Side-chain swaps in a nanobody against a bacterial acetyltransferase

The target was a bacterial acetyltransferase, or possibly one domain of it, with the sequence: MTEQEKAEAGLLYNPNNTTEMAAYRFKIQDAIYEYNKLRPSQVQERRDFLAKIFGKIGKNCNILPPFKCDYGFRIEVGENFFANYNFIILDGNYCRFGDNVWIAPNVSILSAGHPLDVQDRIDGWEYAFPVTVGNNVWIGGSVTIIGGVTIGDNAVIAAGSVVIRDVPADTLVAGNPARVIRKITAEDRKKYQWAEQDRKE

The starting nanobody, numbered sequentially along its chain rather than by an antibody scheme, was: QVQLVEYGGGSVQAGGYLRLSCVASGSILGIVAMGWYRQAPGKERELVASIVTGDQTFYADSVKGRFTISRDNAKNTVYLQMNSLKPEDTAVYYCAAIDRDRFYYSYWGQGTQVTVSS

Folding the sequences together gives this model.
């Protein structure tokens, strides 16, 4: 098995002892260095750049620099994806996002990790598990999501949360570790004040 | 604690089929991967197939096109459909699971014998 096959199979893999994975990682990191030199106003150029790197990219994708990732081809985003400053994806396995996903600043998606055994860490072993984010999800600032987590449609992840478990659809979660606060319902429309001119006409 | 129990082993003639199932119980919310390994006499245990979160699957080259892994989340069960069986497939088949909540620790079932006669 190749190290890439091991990673995708959910096995321990070593991304540092093969020239192919290491070279590809540098190629993408160098490309992302160039991406981060594009100006924010170069909206179309930035999307076209990421379209060459990401495995899938929907229309109107907008990721504000700086952005960081390792491989790129394991990143899949849907329509109208938005990420604010300092978005980081360690895409040792697939990181998949649906449509209308909004990412606040300083969010980290950490699909990869290291074993607890000291010698295995010294030897460079890693594991990586997919992260899947559904449609219409809002991820608050300074959120960390670890590998193997699935986030259901319409969920909201409060700022500062550390997500180590799946998040059900239509659910607000918060904390470290993140826990279910409650379901999001139509009653939530009543929690906010509207300027009179913005109410229904 | 995760417990894994395998079902469906047995004897079959070459060209036949078997379906293995693995039922997970206990503290299973953190499971991020399940898979099937096999060990023939005198050989090392080898990965046959795995399924990880997001329904991403892997197959060993020796079984591609013949074996299919799947899961039923409502039943906490993973299946291995084994078609076109060969004598080389004779082994003890083990279910394994990886638990995110226990730092990706691996749990193993007791194993089930599969015997393919020529």
């Amino acid at each position: 098995m190749t190290e890439q096959e091991k990673a995708e199979a959910g096995l321990l893999y070593n991304p540092n002892n093969t020239t192919e994975m290491a070279a590809y990682r540098f190629k993408i990191q160098d490309a992302i260095y160039e991406y981060n030199k594009l100006r924010p106003s170069q909206v179309q150029e930035r999307r076209d750049f990421l379209a060459k790197i990401f495995g899938k990219i929907g229309k109107n994708c907008n990721i504000l620099p700086p952005f960081k990732c390792d491989y790129g081809f394991r990143i899949e985003v849907g329509e109208n994806f938005f990420a604010n400053y300092n978005f980081i994806i360690l895409d040792g396995n697939y990181c998949r996002f649906g449509d209308n996903v909004w990412i606040a600043p300083n969010v980290s998606i950490l699909s990869a990790g290291h074993p607890l055994d000291v010698q295995d860490r010294i030897d460079g072993w890693e594991y990586a598990f997919p992260v899947t984010v559904g449609n219409n999800v809002w991820i608050g600032g300074s959120v960390t999501i670890i590998g193997g987590v699935t986030i259901g449609d319409n969920a909201v992840i409060a700022a500062g949360s550390v997500v180590i478990r799946d998040v059900p659809a239509d659910t607000l979660v918060a904390g470290n570790p993140a826990r279910v606060i409650r379901k999001i319902t139509a009653e939530d429309r009543k929690k906010y004040q509207w300027a009179e001119q913005d109410r229904k006409e | 604690q995760v417990q894994l129990v395998e079902y469906g082993g047995g004897s079959v003639q070459a060209g036949g089929y078997l379906r293995l199932s693995c039922v997970a119980s206990g503290s299973i919310l953190g499971i991020v991967a399940m898979g099937w390994y096999r060990q023939a006499p005198g050989k090392e245990r080898e990965l046959v197939a795995s399924i990880v979160t997001g329904d991403q699957t892997f197959y060993a080259d020796s079984v591609k096109g013949r074996f299919t892994i799947s899961r039923d989340n409502a039943k906490n069960t993973v299946y291995l459909q084994m078609n076109s069986l060969k004598p080389e497939d004779t082994a003890v088949y083990y279910c394994a699971a990886i638990d995110r909540d226990r730092f990706y620790y691996s749990y193993w079932g007791q194993g089930t014998q599969v015997t393919v006669s020529s």

Every structure and binding outcome here came from prediction, and nothing was measured.

Trial 1 swapped T to D at position 53, in the binder's CDR2, and the design ranked lower than its parent, the starting nanobody. T53 had packed against G148 in a target loop. Aspartate lacks threonine's methyl group and carries a charge that is costly to shield from water, so it may have been a poor partner for a bare stretch of backbone. The variant could not be placed reliably on the target, leaving its contacts unknown.

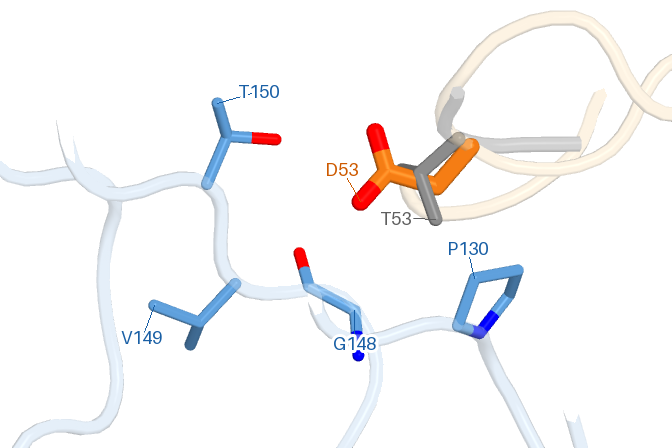
T to D at binder position 53 near target P130, G148, V149 and T150, with the old side chain gray, the new one orange and the target's residues blue. Throughout, dashed lines are the polar contacts of just the one model drawn; only those that persist from model to model count as bonds in the text.

Trial 2 changed D to S at position 101, in CDR3, and predicted affinity fell sharply. D101 had formed a salt bridge with the target's R165. Serine can form hydrogen bonds, but it is shorter and neutral, so losing the charge pair was the likely cause. No dependable binding pose emerged.

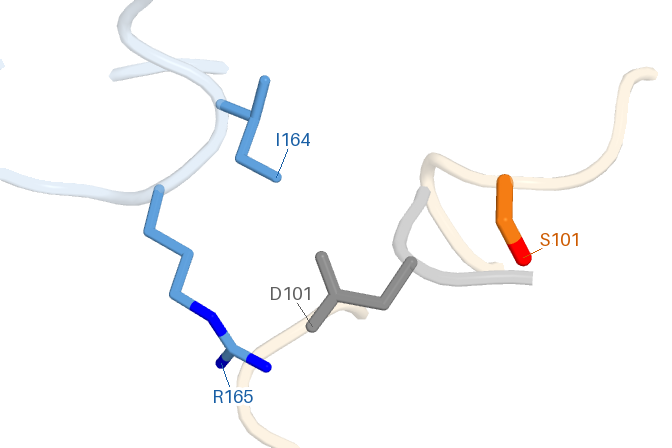
D to S at position 101, laid onto the parent's pose, with target I164 and R165.

In trial 3, F to L at position 58 in CDR2 ranked lower. F58 had rested on the target's M1 and on E5 and A9 of the helix that follows it. Leucine kept the hydrophobic character but probably could not cover that surface as phenylalanine did. How the variant would sit remained uncertain.

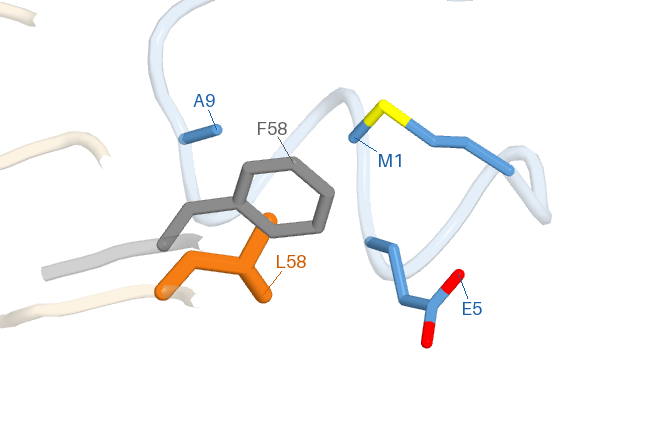
F to L at position 58, with target M1, E5 and A9.

Trial 4, V to Y at position 32 in CDR1, was strongly disfavored by the calculation. V32 had fitted against the target's F129 and G148. A small branched side chain lets two backbones approach closely, and the much longer tyrosine plausibly had no room there. The prediction did not settle on a convincing complex.

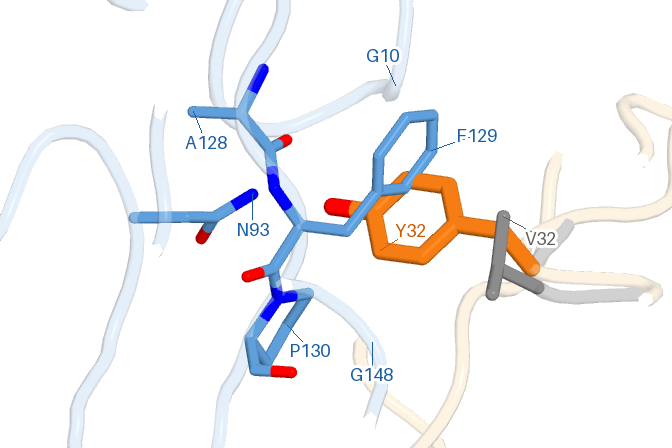
V to Y at position 32, laid onto the parent's pose, with target G10, N93, A128, F129, P130 and G148.

Trial 5 swapped R to F at position 100, in CDR3, and ranked far lower. R100 had done several jobs on the target: it packed on I146, hydrogen-bonded to the backbone of G148 and I164, and formed a salt bridge with D166. Arginine can do all this because it has a flexible carbon stem and a charged tip rich in hydrogen-bond donors. Phenylalanine offers only packing, which may explain why no trustworthy pose was found.

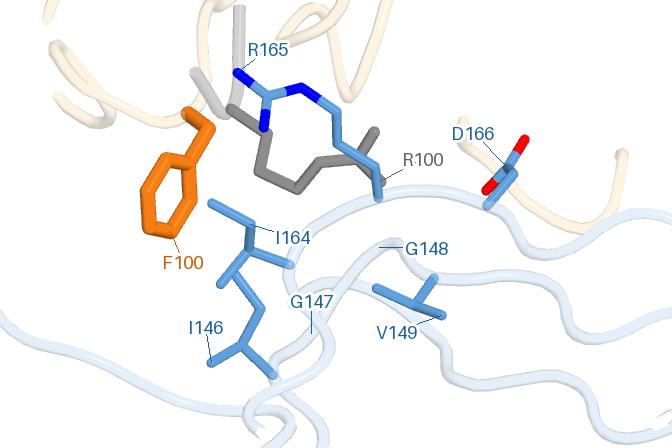
R to F at position 100, with target I146, G147, G148, V149, I164, R165 and D166.

With Q to I at position 56 in CDR2, trial 6 saw predicted affinity fall. Q56 had made hydrogen bonds to the target's N93 and the backbone of E8, while packing on Y94. Isoleucine's side chain can neither donate nor accept a hydrogen bond, so it may have left those polar groups without a partner. The variant's placement was unresolved.

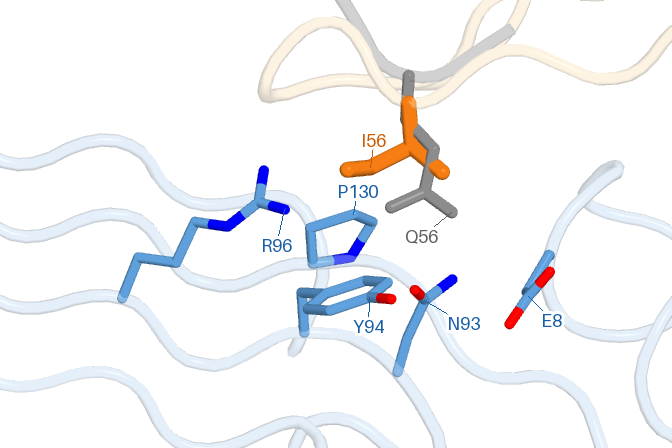
Q to I at position 56, with target E8, N93, Y94, R96 and P130.

Trial 7 tried R to W at position 100, and the design ranked far below the parent. Tryptophan has a hydrogen-bond donor, but it is fixed in a bulky, neutral ring. It seemed unable to replace arginine's links to the target's G148, I164 and D166, although there was no reliable model in which to check this.

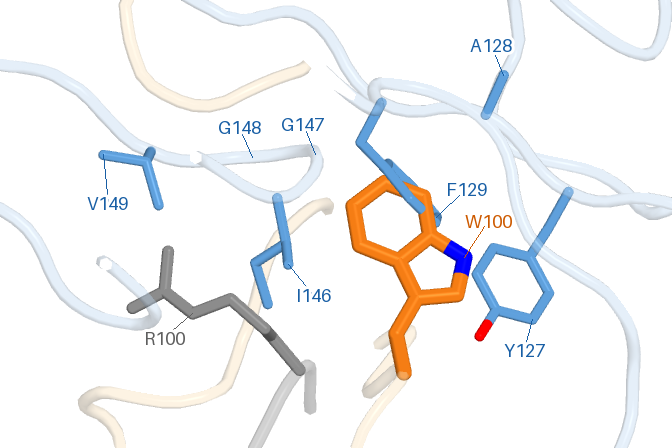
R to W at position 100, laid onto the parent's pose, with target Y127, A128, F129, I146, G147, G148 and V149.

In trial 8, the calculation disfavored F to I at position 58. Like leucine, isoleucine is smaller than phenylalanine and has no flat face to lay across the target's M1, E5 and A9. Its binding mode was also unclear. Together the two swaps suggested that hydrophobicity alone was not enough at this site.

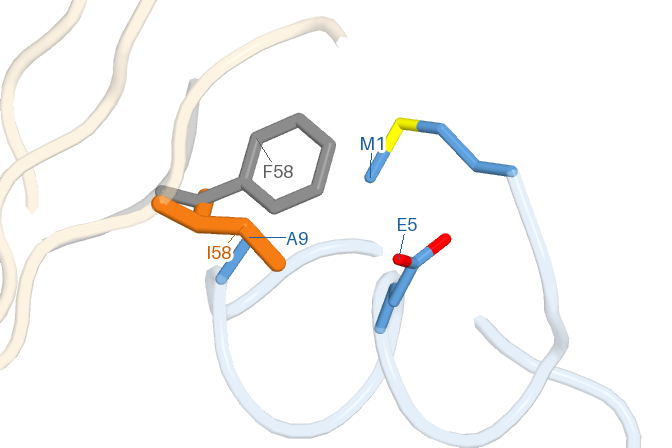
F to I at position 58, with target M1, E5 and A9.

Trial 9 swapped D to L at position 101, and predicted affinity dropped steeply. Leucine is roughly the shape of aspartate but cannot pair with the target's R165, and it gave no credible pose. A polar and a nonpolar replacement had now both fared badly, pointing to the negative charge as the feature that mattered.

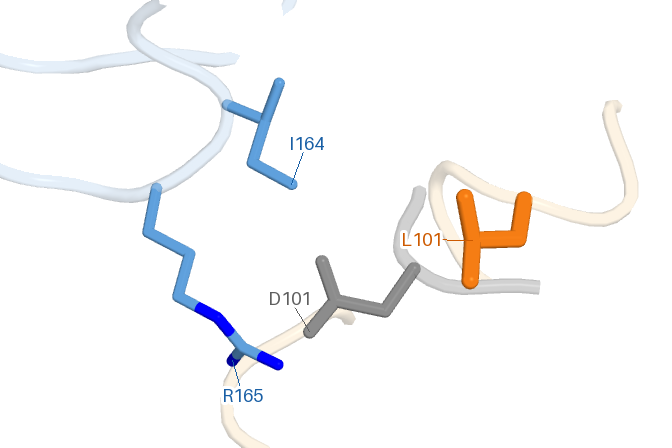
D to L at position 101, with target I164 and R165.

Trial 10, G to Y at position 54 in CDR2, ranked much lower. G54 had only grazed T132 on a target strand, so there was little direct contact to lose, and the variant's position could not be established. The ring may have crowded the target, or the binder's loop may have needed backbone angles that only glycine adopts easily.

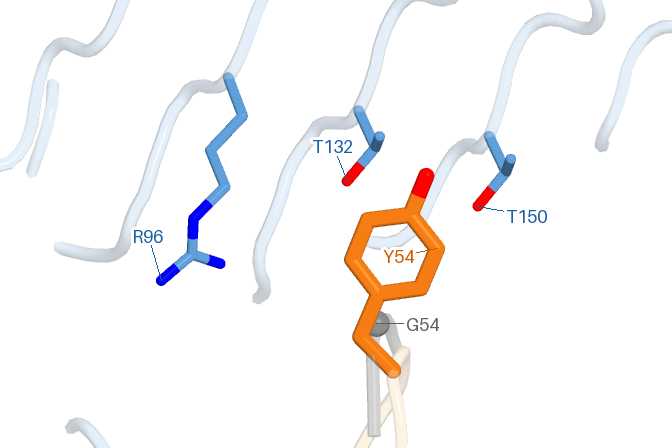
G to Y at position 54, with target R96, T132 and T150.

In trial 11, L to V at position 29 in CDR1 left predicted affinity essentially unchanged, and the parent was kept. L29 had made only glancing contact with the target's R165, and the shorter V29 had no consistent contact at all. This position at the rim apparently contributed little with either side chain.

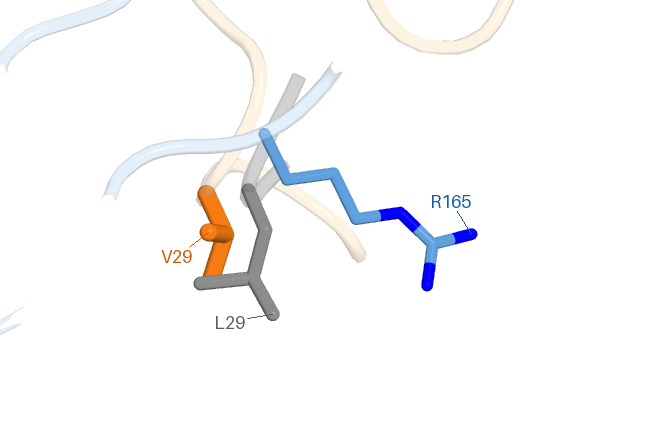
L to V at position 29, with target R165.

Trial 12 changed Q to L at position 56 and ranked lower. Leucine is closer to glutamine in shape than isoleucine is, yet it too yielded no secure placement. What both lacked was the amide, which supported the inference that the hydrogen bonds to the target's E8 backbone and N93 were worth more than added hydrophobic surface beside Y94.

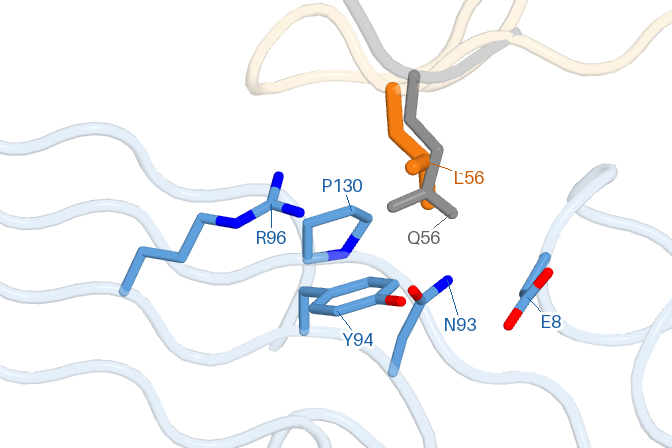
Q to L at position 56, with target E8, N93, Y94, R96 and P130.

The swap in trial 13, A to I at position 33 in CDR1, was heavily disfavored by the calculation. A33 had lightly brushed the target's F129. A light contact need not mean spare room, and isoleucine, which branches close to the backbone, may have collided with the target or with neighboring binder residues. The predicted complex was too uncertain to say which.

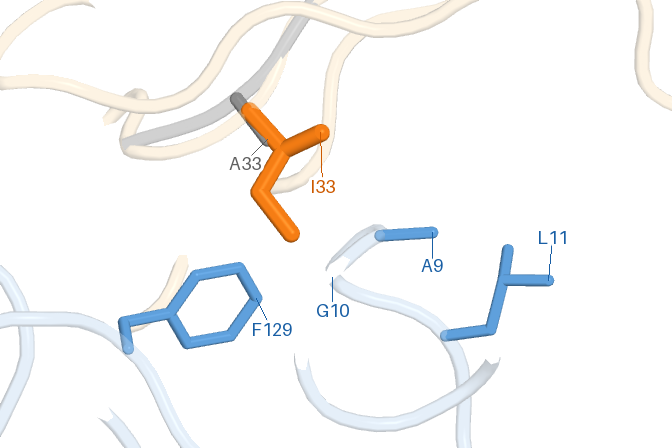
A to I at position 33, laid onto the parent's pose, with target A9, G10, L11 and F129.

Trial 14 swapped R to H at position 100, and predicted affinity fell a long way, with no well-defined pose. Histidine is polar, but it is shorter than arginine and mostly uncharged near neutral pH. All three ring-bearing replacements therefore suggested that the site needed both reach and positive charge to engage the target's D166 and the nearby backbone.

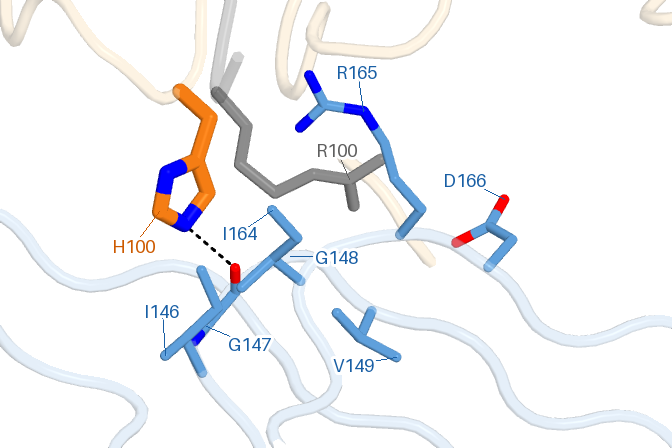
R to H at position 100, with target I146, G147, G148, V149, I164, R165 and D166.

In trial 15, V to L at position 52 in CDR2 ranked far higher. V52 had packed only on the target's P130. L52 kept that contact and also reached A9, G10 and F129, while elsewhere the binder's A33 now packed properly on F129. One extra carbon and a branch point farther from the backbone apparently let leucine fill a gap between two target segments that are distant in sequence. This design became the parent.

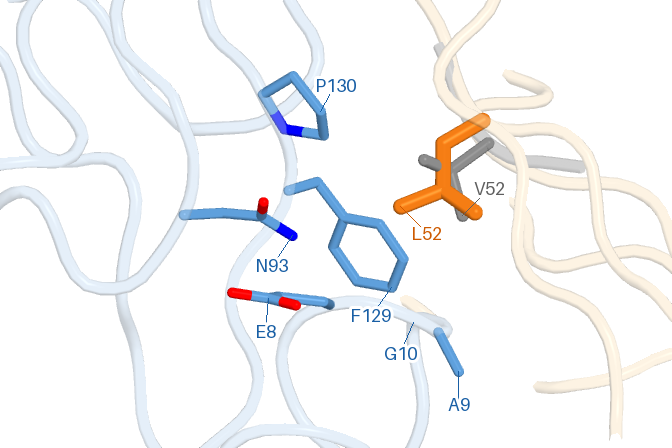
V to L at position 52, with target E8, A9, G10, N93, F129 and P130.

Trial 16 swapped F to Y at position 58, and the design ranked lower than the new parent. F58 had packed on the target's M1, E5 and A9, whereas Y58 packed on M1 and A9 only. The added hydroxyl may have been awkward to accommodate near E5, though so small a change in contacts did not establish the cause. With the leucine and isoleucine results, this suggested a preference for a flat ring with no polar tip, and F58 stayed.

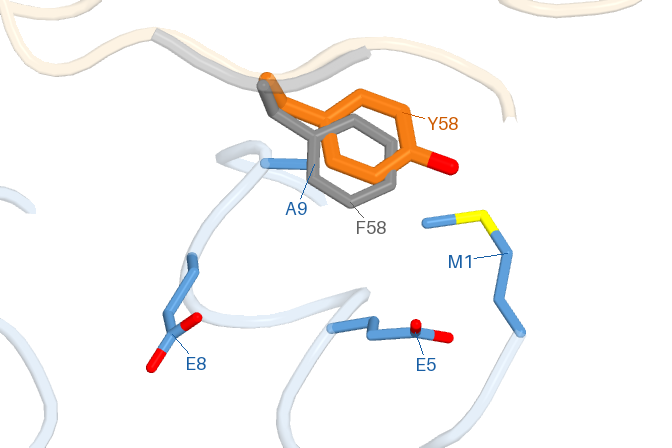
F to Y at position 58, with target M1, E5, E8 and A9.

In trial 17, Y to R at position 105 in CDR3 made predicted affinity rise. Tyrosine and arginine alike made only marginal contact with the target's L116, and a hydrogen bond that the parent's Q56 had made to the target's R96 was lost. The contacts thus did not explain the gain. The swap was carried forward alongside L52.

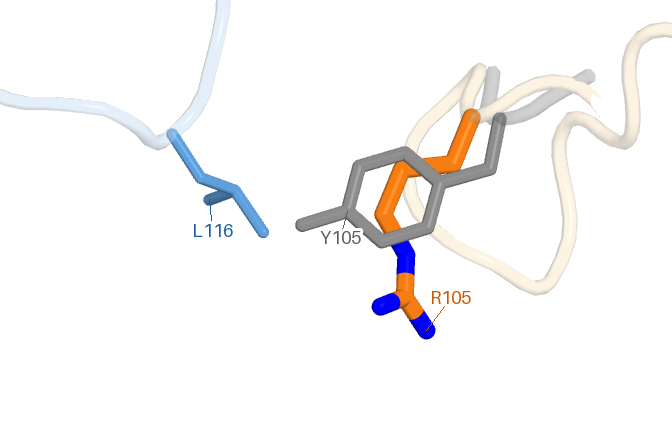
Y to R at position 105, with target L116.

The best design overall combined V to L at position 52 with Y to R at position 105. It ranked far higher than the starting nanobody, and its interface was predicted with confidence. Its sequence was: QVQLVEYGGGSVQAGGYLRLSCVASGSILGIVAMGWYRQAPGKERELVASILTGDQTFYADSVKGRFTISRDNAKNTVYLQMNSLKPEDTAVYYCAAIDRDRFYRSYWGQGTQVTVSS

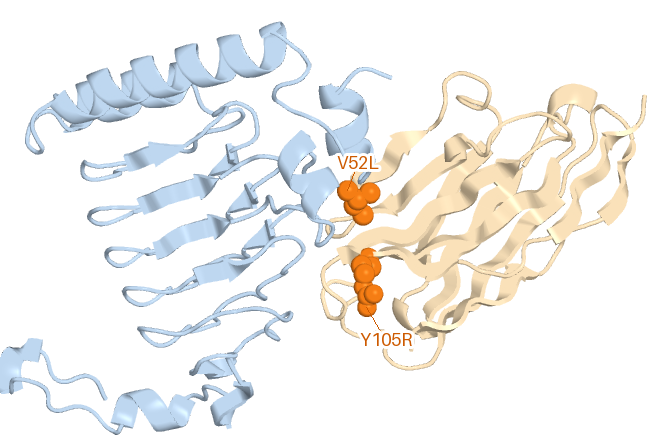
The whole final complex, with the target pale blue, the binder pale orange and the side chains that differ from the start shown as orange spheres.

Against this target, the predictions favored closely fitted hydrophobic packing around F129. The binder's V32, A33, L52, I98 and Y104 all met that residue, and leucine at position 52 suited the space reaching across to A9, G10 and P130. Nearby, the preferred residues were phenylalanine at position 58 over the target's M1 and A9, and threonine rather than aspartate at position 53. The binder's L47 and F103 added packing on the target's L11 and L116, and S50 and Y104 hydrogen-bonded to the backbone of its A9 and G147, but none of these four was varied.

The predictions also favored specific polar partners: arginine at position 100 for the target's D166 and the backbone of G148 and I164, aspartate at position 101 for R165, and glutamine at position 56 for N93 and the backbone of E8. Arginine was preferred to tyrosine at position 105 for reasons that stayed unclear, and position 29 tolerated either leucine or valine. The changes to avoid, by these calculations, were giving up the charge at position 100 or 101, making position 56 nonpolar, replacing the plain ring at position 58, and adding bulk at position 32, 33 or 54.